A nanobody against a ParB/Sulfiredoxin domain-containing protein

The surface this nanobody covered was built around a long, tyrosine-rich loop, with a charged helical face on one side and a strand and an exposed tryptophan on the other. It belonged to a ParB/Sulfiredoxin domain-containing protein from Erysipelotrichales, and the sequence used may be just one domain of that protein.

Target: MRIIKVDISQINYQYRDYDQNLYDSVMRIGFSFPIQLIIKDNKYLCLDGHKRLSVLQDILEKNPQYKRGSQVYVLIKNNDNIRSNDCWRGRNSH

Starting nanobody: QVQLQESGGGLVQAGGSLRLSCAVSGSSFRIMNADWYRQAPGKQRELVASLISNGNTNYADSVKGRFTITRDNAKNTVYLQMNSLKPEDTAVYYCHAELRPLDRYGSLPDYWGQGTQVTVSS

Computed backbone of the complex, before any changes:
Amino acid sequence: MRIIKVDISQINYQYRDYDQNLYDSVMRIGFSFPIQLIIKDNKYLCLDGHKRLSVLQDILEKNPQYKRGSQVYVLIKNNDNIRSNDCWRGRNSH
Amino acid sequence: QVQLQESGGGLVQAGGSLRLSCAVSGSSFRIMNADWYRQAPGKQRELVASLISNGNTNYADSVKGRFTITRDNAKNTVYLQMNSLKPEDTAVYYCHAELRPLDRYGSLPDYWGQGTQVTVSS
Repeated sequence: MRIIKVDISQINYQYRDYDQNLYDSVMRIGFSFPIQLIIKDNKYLCLDGHKRLSVLQDILEKNPQYKRGSQVYVLIKNNDNIRSNDCWRGRNSH
Repeated sequence: QVQLQESGGGLVQAGGSLRLSCAVSGSSFRIMNADWYRQAPGKQRELVASLISNGNTNYADSVKGRFTITRDNAKNTVYLQMNSLKPEDTAVYYCHAELRPLDRYGSLPDYWGQGTQVTVSS
């Protein structure tokens, strides 16, 4: 099975800044495509989706009654050449 | 004004332990991400450990099992417990934090500490 449902609390991601358009989109329709993860050392490491997860974290903080809840669809990718810190620092600000 | 102040560095023999602290002063922010970096002479600064707002942690392969990052939210302080220290851990250690303003979602200014020297002698 390529796509599974995982609680945001199980996902290792870096909180990222985002714009209001993304916040509004997630609030209205949720995630349009799965979060991409790898598995390393029995942890889900976010490869793609840091901003969407950051938005979801803030939505849940502001509105605990958010109708889509805290679980998200994820796609588990192969991790043969991916180091764990590459997943966290996609923005690479130095 | 937000300031990050590291402490706890020093000279230690190989196999020893140190605990670094990073006190985040100021008000009206939440720590969303906290990291420890290190830089040895002549090398690029490298990520050592990260702690994100939901409590999950990540470590560089070279320190897994020996280093632990934690946070005390009441004291606004981030820690790096360093056990089984090796000479190759010798570096200046920097605290880095990304803070979200309490009154403004989506914004994430980041801050660096001044660094604290860790020297591991054989």

All structures and binding effects here were computed rather than measured, and they may be mistaken. Numbering runs sequentially along each chain and follows no antibody scheme. Each mutant was made from the running best, initially the starting nanobody, and compared with it.

The first mutant was N to Y at position 33, in CDR1. The asparagine lay against target Y15 and hydrogen-bonded to its backbone. The predicted effect on binding was strongly unfavorable. No reliable docking arrangement emerged, and the likely trouble was that a large ring could not reproduce the short amide's close approach to the main chain.

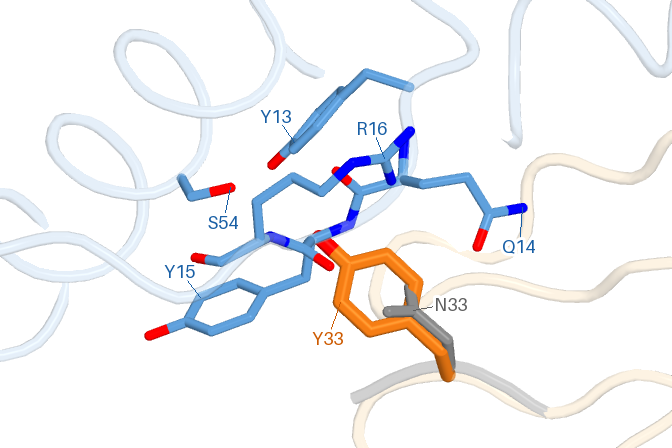
N to Y at position 33, overlaid on the earlier pose near target Y13, Q14, Y15 and R16, with the old side chain gray, the new one orange and target residues blue. Only one of the repeated predictions is pictured each time, with dashes for its possible hydrogen bonds; some don't hold up in repeat predictions, and the text doesn't count them.

The same asparagine, with its hold on target Y15, was next mutated from N to I at position 33. This was predicted to hurt binding badly. Again the complex could not be placed with confidence. Isoleucine is much nearer asparagine in size but has no polar group, which suggested that the backbone hydrogen bond mattered as well as the fit.

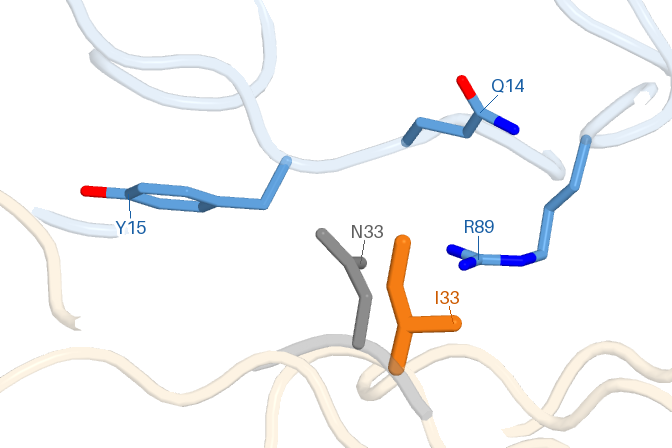
N to I at position 33, with target Q14, Y15 and R89.

In CDR2, I to E at position 52 replaced a side chain that rested on target Y13 and Q14. Against the running best, modelled binding was judged far worse. The binding mode was uncertain, but a carboxylate in this spot would probably have had to shed water without a positive partner to compensate.

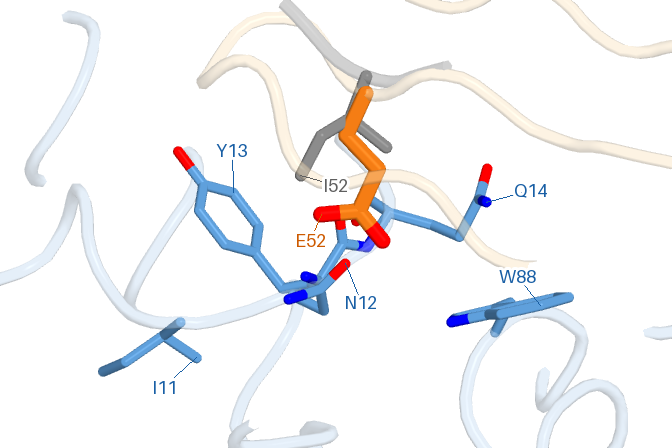
I to E at position 52, overlaid on the earlier pose near target N12, Y13, Q14 and W88.

Back in CDR1 came M to N at position 32, where the methionine leaned on target Y15. Under this mutation, computed binding was much worse. There was no dependable pose to inspect. Methionine's flexible, sulfur-containing chain suits aromatic rings, and a shorter polar amide was presumably a poor substitute.

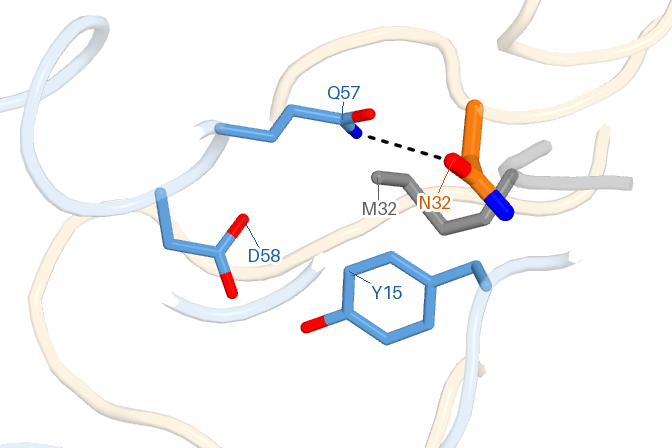
M to N at position 32, with target Y15, Q57 and D58.

The mutation E to T at position 98, in CDR3, took away a glutamate that formed a salt bridge with target R89. Its predicted effect on binding was neutral, and it was not kept. The threonine made no lasting contact with the target, so the salt bridge had apparently contributed little, as is common when water competes for both charges.

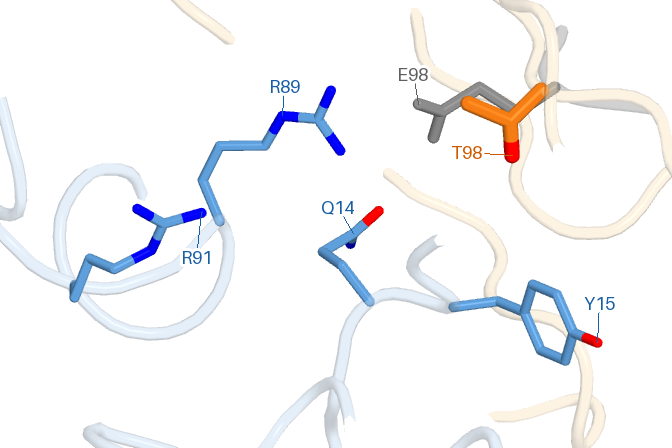
E to T at position 98, with target Q14, Y15, R89 and R91.

Further along CDR3 was Y to D at position 105. The tyrosine lay across D58, E61 and K62 of the target helix and hydrogen-bonded to E61. The mutation was predicted to hurt binding. It left the docking unresolved, plausibly because it both removed a broad ring and set a negative charge beside two acidic residues.

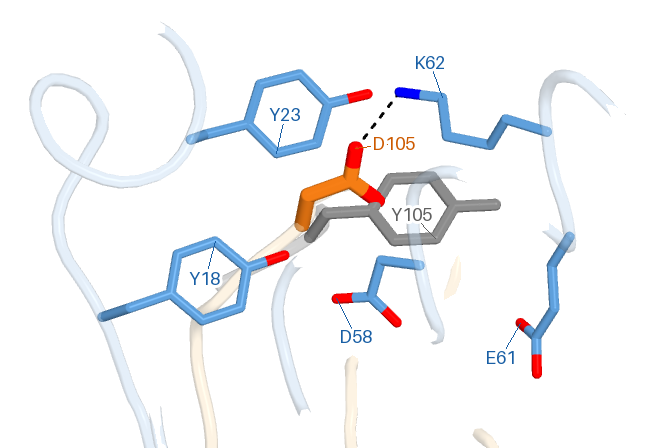
Y to D at position 105, with target Y18, D58, E61 and K62.

Then came I to Q at position 52, again replacing the isoleucine on target Y13 and Q14. Its modelled binding was judged better, and it became the running best. The glutamine settled against target N12 and hydrogen-bonded to the backbone of Y13, while binder N33 gained contact with target Q14 and binder S53 with Y15. Glutamine has nearly the shape of glutamate, so the contrast between them pointed to a site that welcomed a neutral amide, able to donate a hydrogen bond, but not a charge.

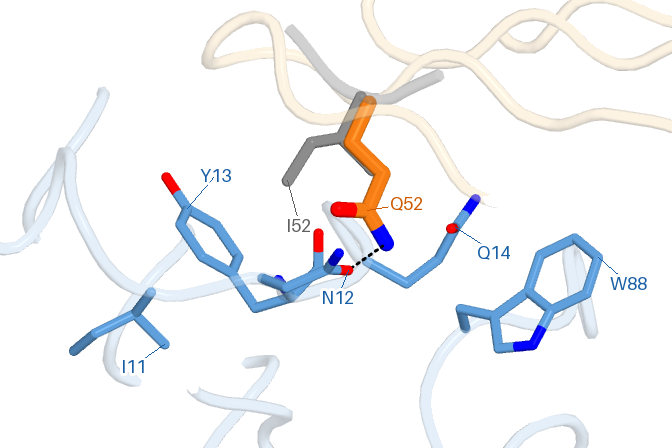
I to Q at position 52, with target N12, Y13, Q14 and W88.

The mutation D to N at position 110 involved a CDR3 residue with no persistent target contact. With it, computed binding was essentially unaffected, and the aspartate stayed. The asparagine did not engage the target either, so this charge seemed to matter little to the interface.

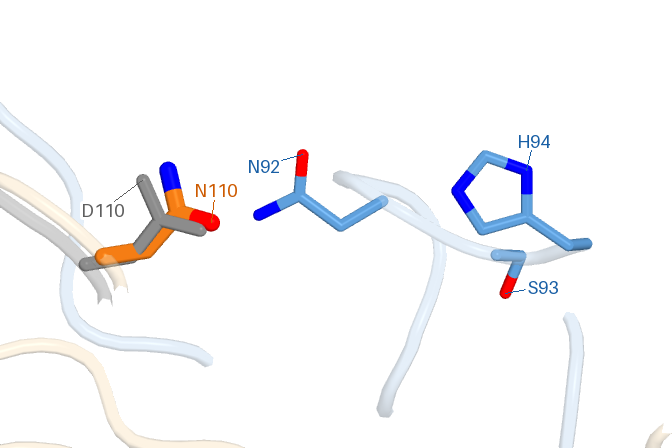
D to N at position 110, with target N92, S93 and H94.

Next was R to N at position 100, the CDR3 arginine that formed salt bridges with target D58 and E61. The predicted effect was very unfavorable for binding. No trustworthy pose was found. Asparagine has neither the reach nor the charge to pair with those acids, and this ionic link appeared far more important than the one glutamate 98 had made.

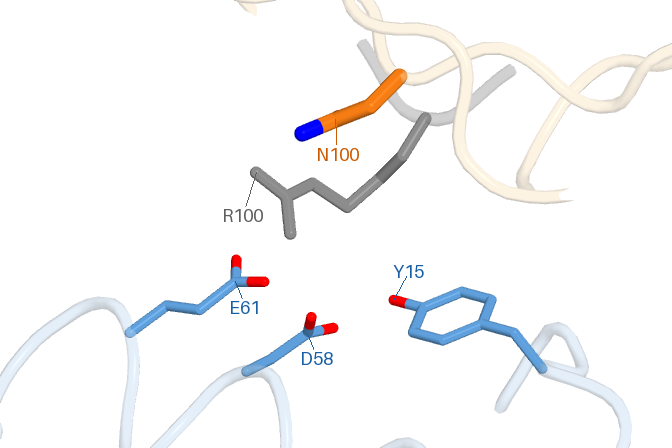
R to N at position 100, overlaid on the earlier pose near target Y15, D58 and E61.

The following mutant was E to W at position 98. In the running best, that glutamate now hydrogen-bonded to target Q14. The mutation was predicted to help binding and was carried forward. The tryptophan itself only grazed Q14, although binder N33 gained packing against target Y15 and binder S50 a hydrogen bond to R89. Since threonine had been neutral in the earlier background, losing the charge seemed an insufficient explanation. The ring may have helped seat its neighbors, but its own contacts did not account for the gain.

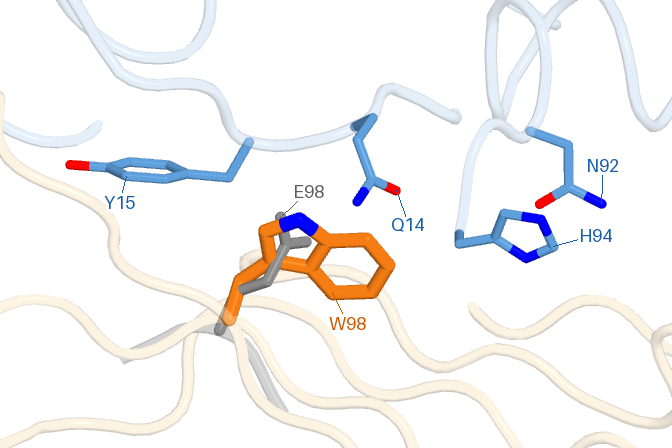
E to W at position 98, with target Q14, Y15, N92 and H94.

With Y to E at position 105, the residue replaced was the tyrosine still lying on target D58 and K62. Predicted binding was judged far worse than that of the running best. As with aspartate, no convincing complex formed. The longer acid evidently found no rescue in target K62, though neither mutant separated charge repulsion from loss of the ring.

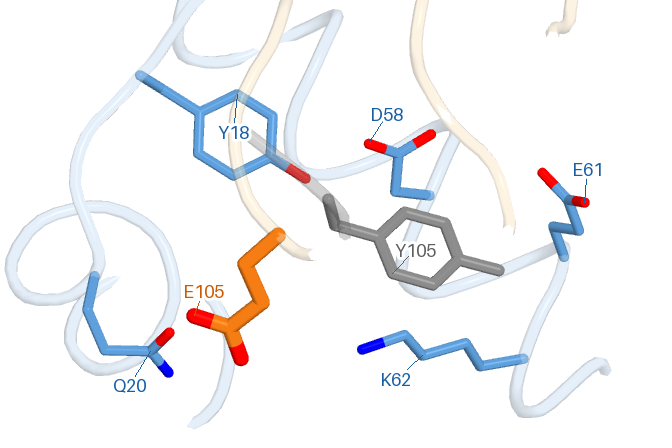
Y to E at position 105, overlaid on the earlier pose near target Y18, D58, E61 and K62.

One mutant combined N to M at position 58, in CDR2, with P to S at position 109, in CDR3. The asparagine hydrogen-bonded to target N12 and K43 and touched W88, whereas the proline had no regular partner. Under the pair, computed binding was better, and both entered the running best. The methionine spread over target N12, L45 and W88, and the serine stayed clear of the target. Binder Q52 gained a hydrogen bond to N12 but lost its packing on Y13, binder N56 lost its packing on N12, and binder S50 let go of R89. Covering the hydrophobic L45 and W88 was an attractive explanation, but an effect of the serine on CDR3 shape could not be excluded.

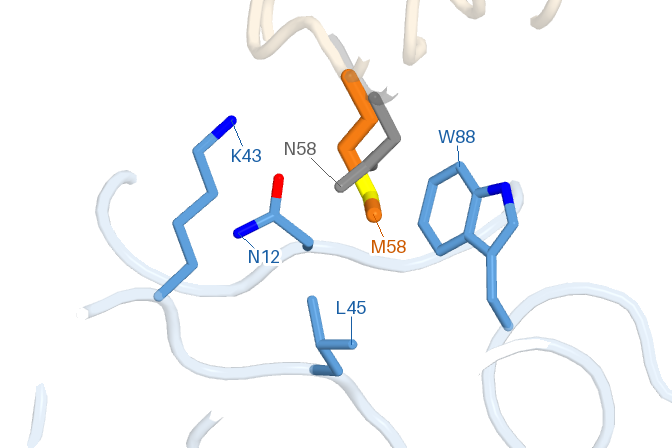
N to M at position 58, with target N12, K43, L45 and W88.

The methionine on target Y15 was then mutated from M to S at position 32. The expected effect on binding was unfavorable. Serine scarcely reached the ring. Binder R100 moved against Y15 and recovered a salt bridge to target D58, and the backbone of binder G106 hydrogen-bonded to Y15, without making up the loss. Together with the asparagine result, this argued for a long nonpolar side chain here.

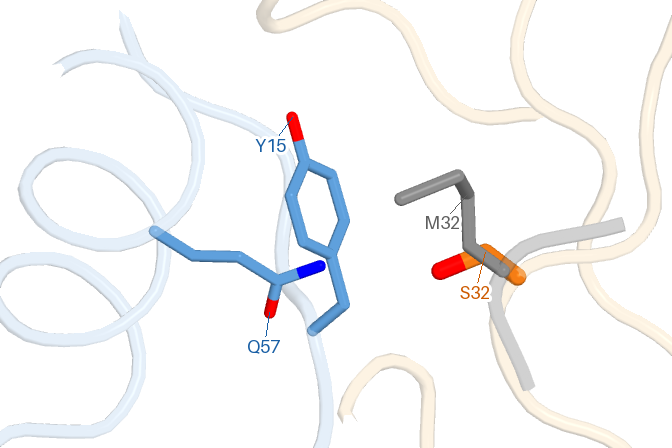
M to S at position 32, with target Y15 and Q57.

Two CDR2 mutations came together, S to V at position 50 and S to N at position 53. The first serine sat against target W88, and the second touched Y15 and hydrogen-bonded to Q57. The pair was predicted to hurt binding severely. Valine kept the W88 contact, but the asparagine only brushed Y15 and Q57. Binder Q52 lost its hydrogen bond to target N12, even as it regained packing on Y13 and binder N56 on N12. Larger side chains may have unsettled the loop, though neither mutation could be blamed alone.

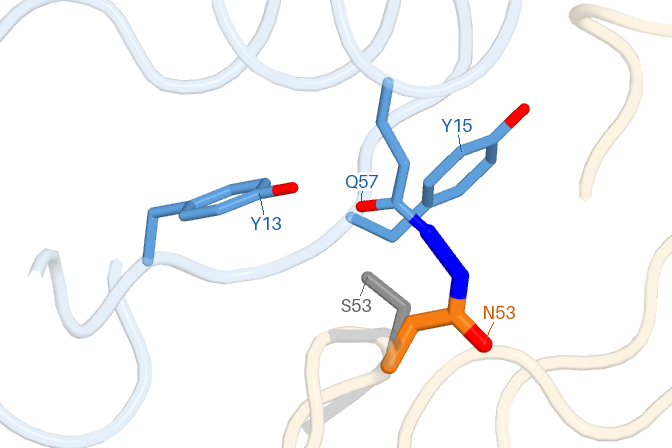
S to N at position 53, with target Y13, Y15 and Q57.

Another double mutant restored two starting residues, with Q to I at position 52 and M to N at position 58. The glutamine hydrogen-bonded to target N12 and the Y13 backbone and touched W88, while the methionine covered N12, L45 and W88. Its modelled binding was judged worse. Isoleucine lay on N12 and Y13 without hydrogen bonds, and asparagine regained its bonds to N12 and K43 and kept W88, but missed L45. Either loss could have contributed.

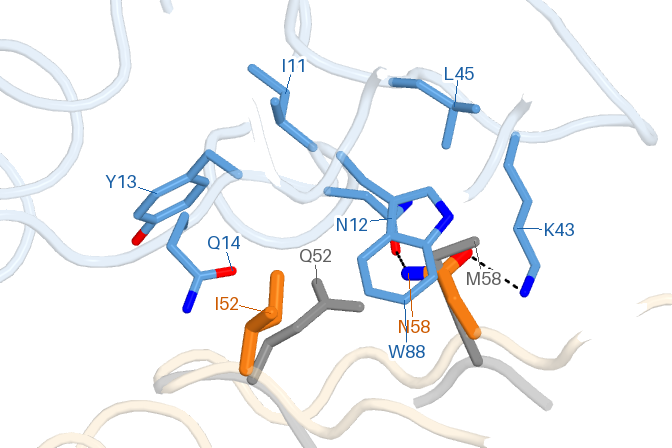
Q to I at position 52 and M to N at position 58, with target N12, Y13, K43, L45 and W88.

In CDR3, L to R at position 108 replaced a leucine nestled against target Y15, R16 and D17. Under this mutation, predicted binding was far worse. The arginine gave up that packing and hydrogen-bonded to the backbone of target Y18, while binder G106 lost its own backbone bond to Y18 and binder N54 its contact with Y13. New contacts from binder W98 to Y15 and R16 did not compensate. The long, charged side chain seemed to disturb the way CDR3 lay along the target loop.

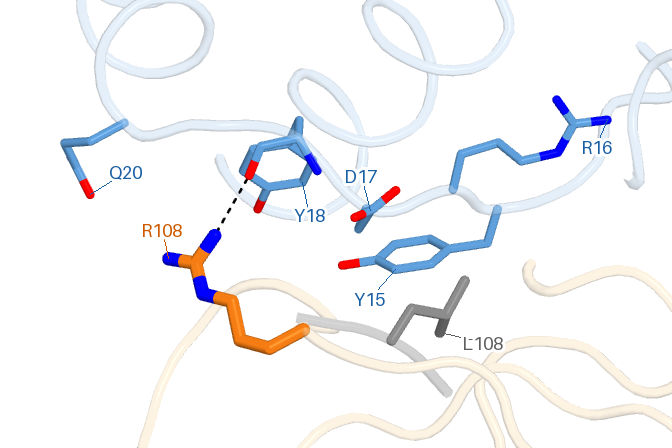
L to R at position 108, with target Y15, R16, D17 and Y18.

At the base of CDR3, H to L at position 96 replaced a histidine that had no consistent contact with the target. The computed effect on binding was neutral, so the histidine remained. Leucine just skimmed target G90. Binder Y37 and S50 gained hydrogen bonds to the G90 backbone and W88 respectively, and binder W98 packed against Q14, but these adjustments apparently added little.

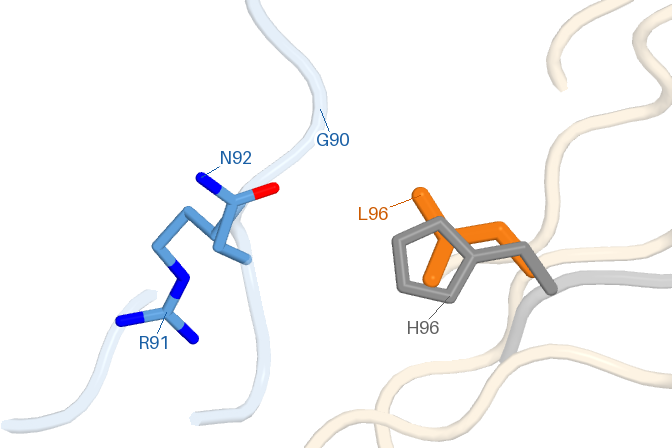
H to L at position 96, with target G90, R91 and N92.

The mutation Q to I at position 52 was also made alone, replacing the amide bonded to target N12 and the Y13 backbone. It was predicted to hurt binding. Isoleucine packed against N12, Y13 and Q14, but both hydrogen bonds went, as did the bond from binder N54 to the target I8 backbone and some packing by binder S53 and N54. This supported the value of glutamine in its own right. It also meant the double reversion could not establish a separate benefit for methionine 58.

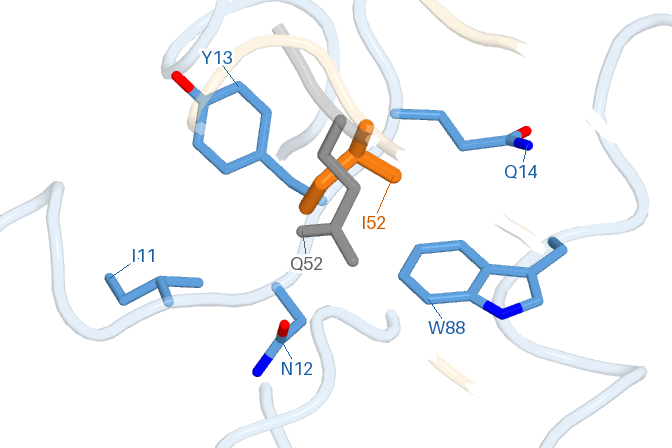
Q to I at position 52, with target N12, Y13, Q14 and W88.

The leucine against target Y15, R16 and D17 was also mutated from L to F at position 108. Compared with the running best, its modelled binding was judged far worse. Phenylalanine touched the same residues, and binder S50 even gained a hydrogen bond to target W88, so the contacts did not explain the drop. With arginine also disfavored, the site may simply have had little room for anything larger than leucine.

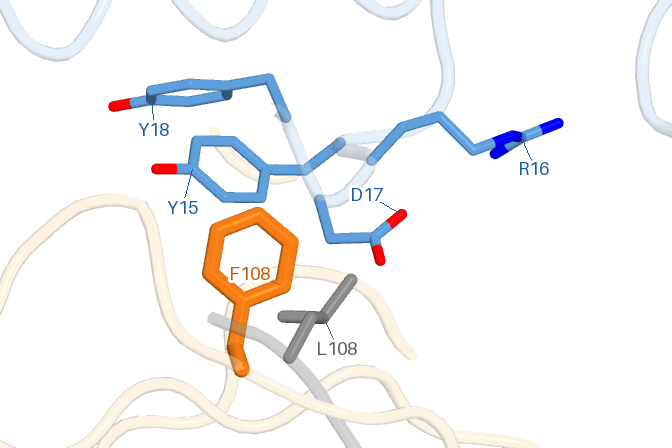
L to F at position 108, with target Y15, R16, D17 and Y18.

The best design overall carried I to Q at position 52, N to M at position 58, E to W at position 98 and P to S at position 109. Its interface was modelled with confidence, and its predicted binding was far better than that of the starting nanobody.

Final nanobody: QVQLQESGGGLVQAGGSLRLSCAVSGSSFRIMNADWYRQAPGKQRELVASLQSNGNTMYADSVKGRFTITRDNAKNTVYLQMNSLKPEDTAVYYCHAWLRPLDRYGSLSDYWGQGTQVTVSS

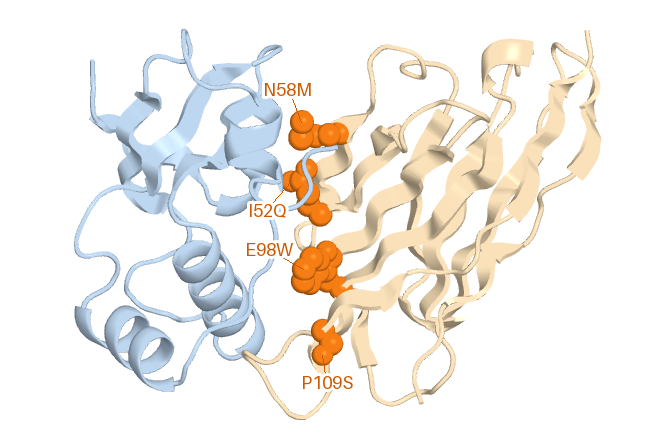
The final complex, with the target pale blue, the binder pale orange and the side chains that differ from the start shown as orange spheres.

What the predictions favored, above all, was a close fit to the target loop from N12 to Y18. Around target Y15, that meant a long nonpolar methionine at binder position 32, a small hydrogen-bonding asparagine at 33 and a leucine at 108. Beside target N12 and Y13, they preferred a neutral amide at 52 to either a hydrocarbon or an acid. On the helix bearing target D58, E61 and K62, they favored a long positive side chain at binder position 100 and tyrosine at 105. Tryptophan at 98 was favored for unclear reasons, and methionine at 58, over target L45 and W88, showed a gain only alongside serine at 109. The mutations tried at 96 and 110 made little difference.

The predictions argued against acids at binder positions 52 and 105, short polar residues at 32 and 100, and larger residues at 108, as well as against losing the amide at 33 or enlarging the serines at 50 and 53 together.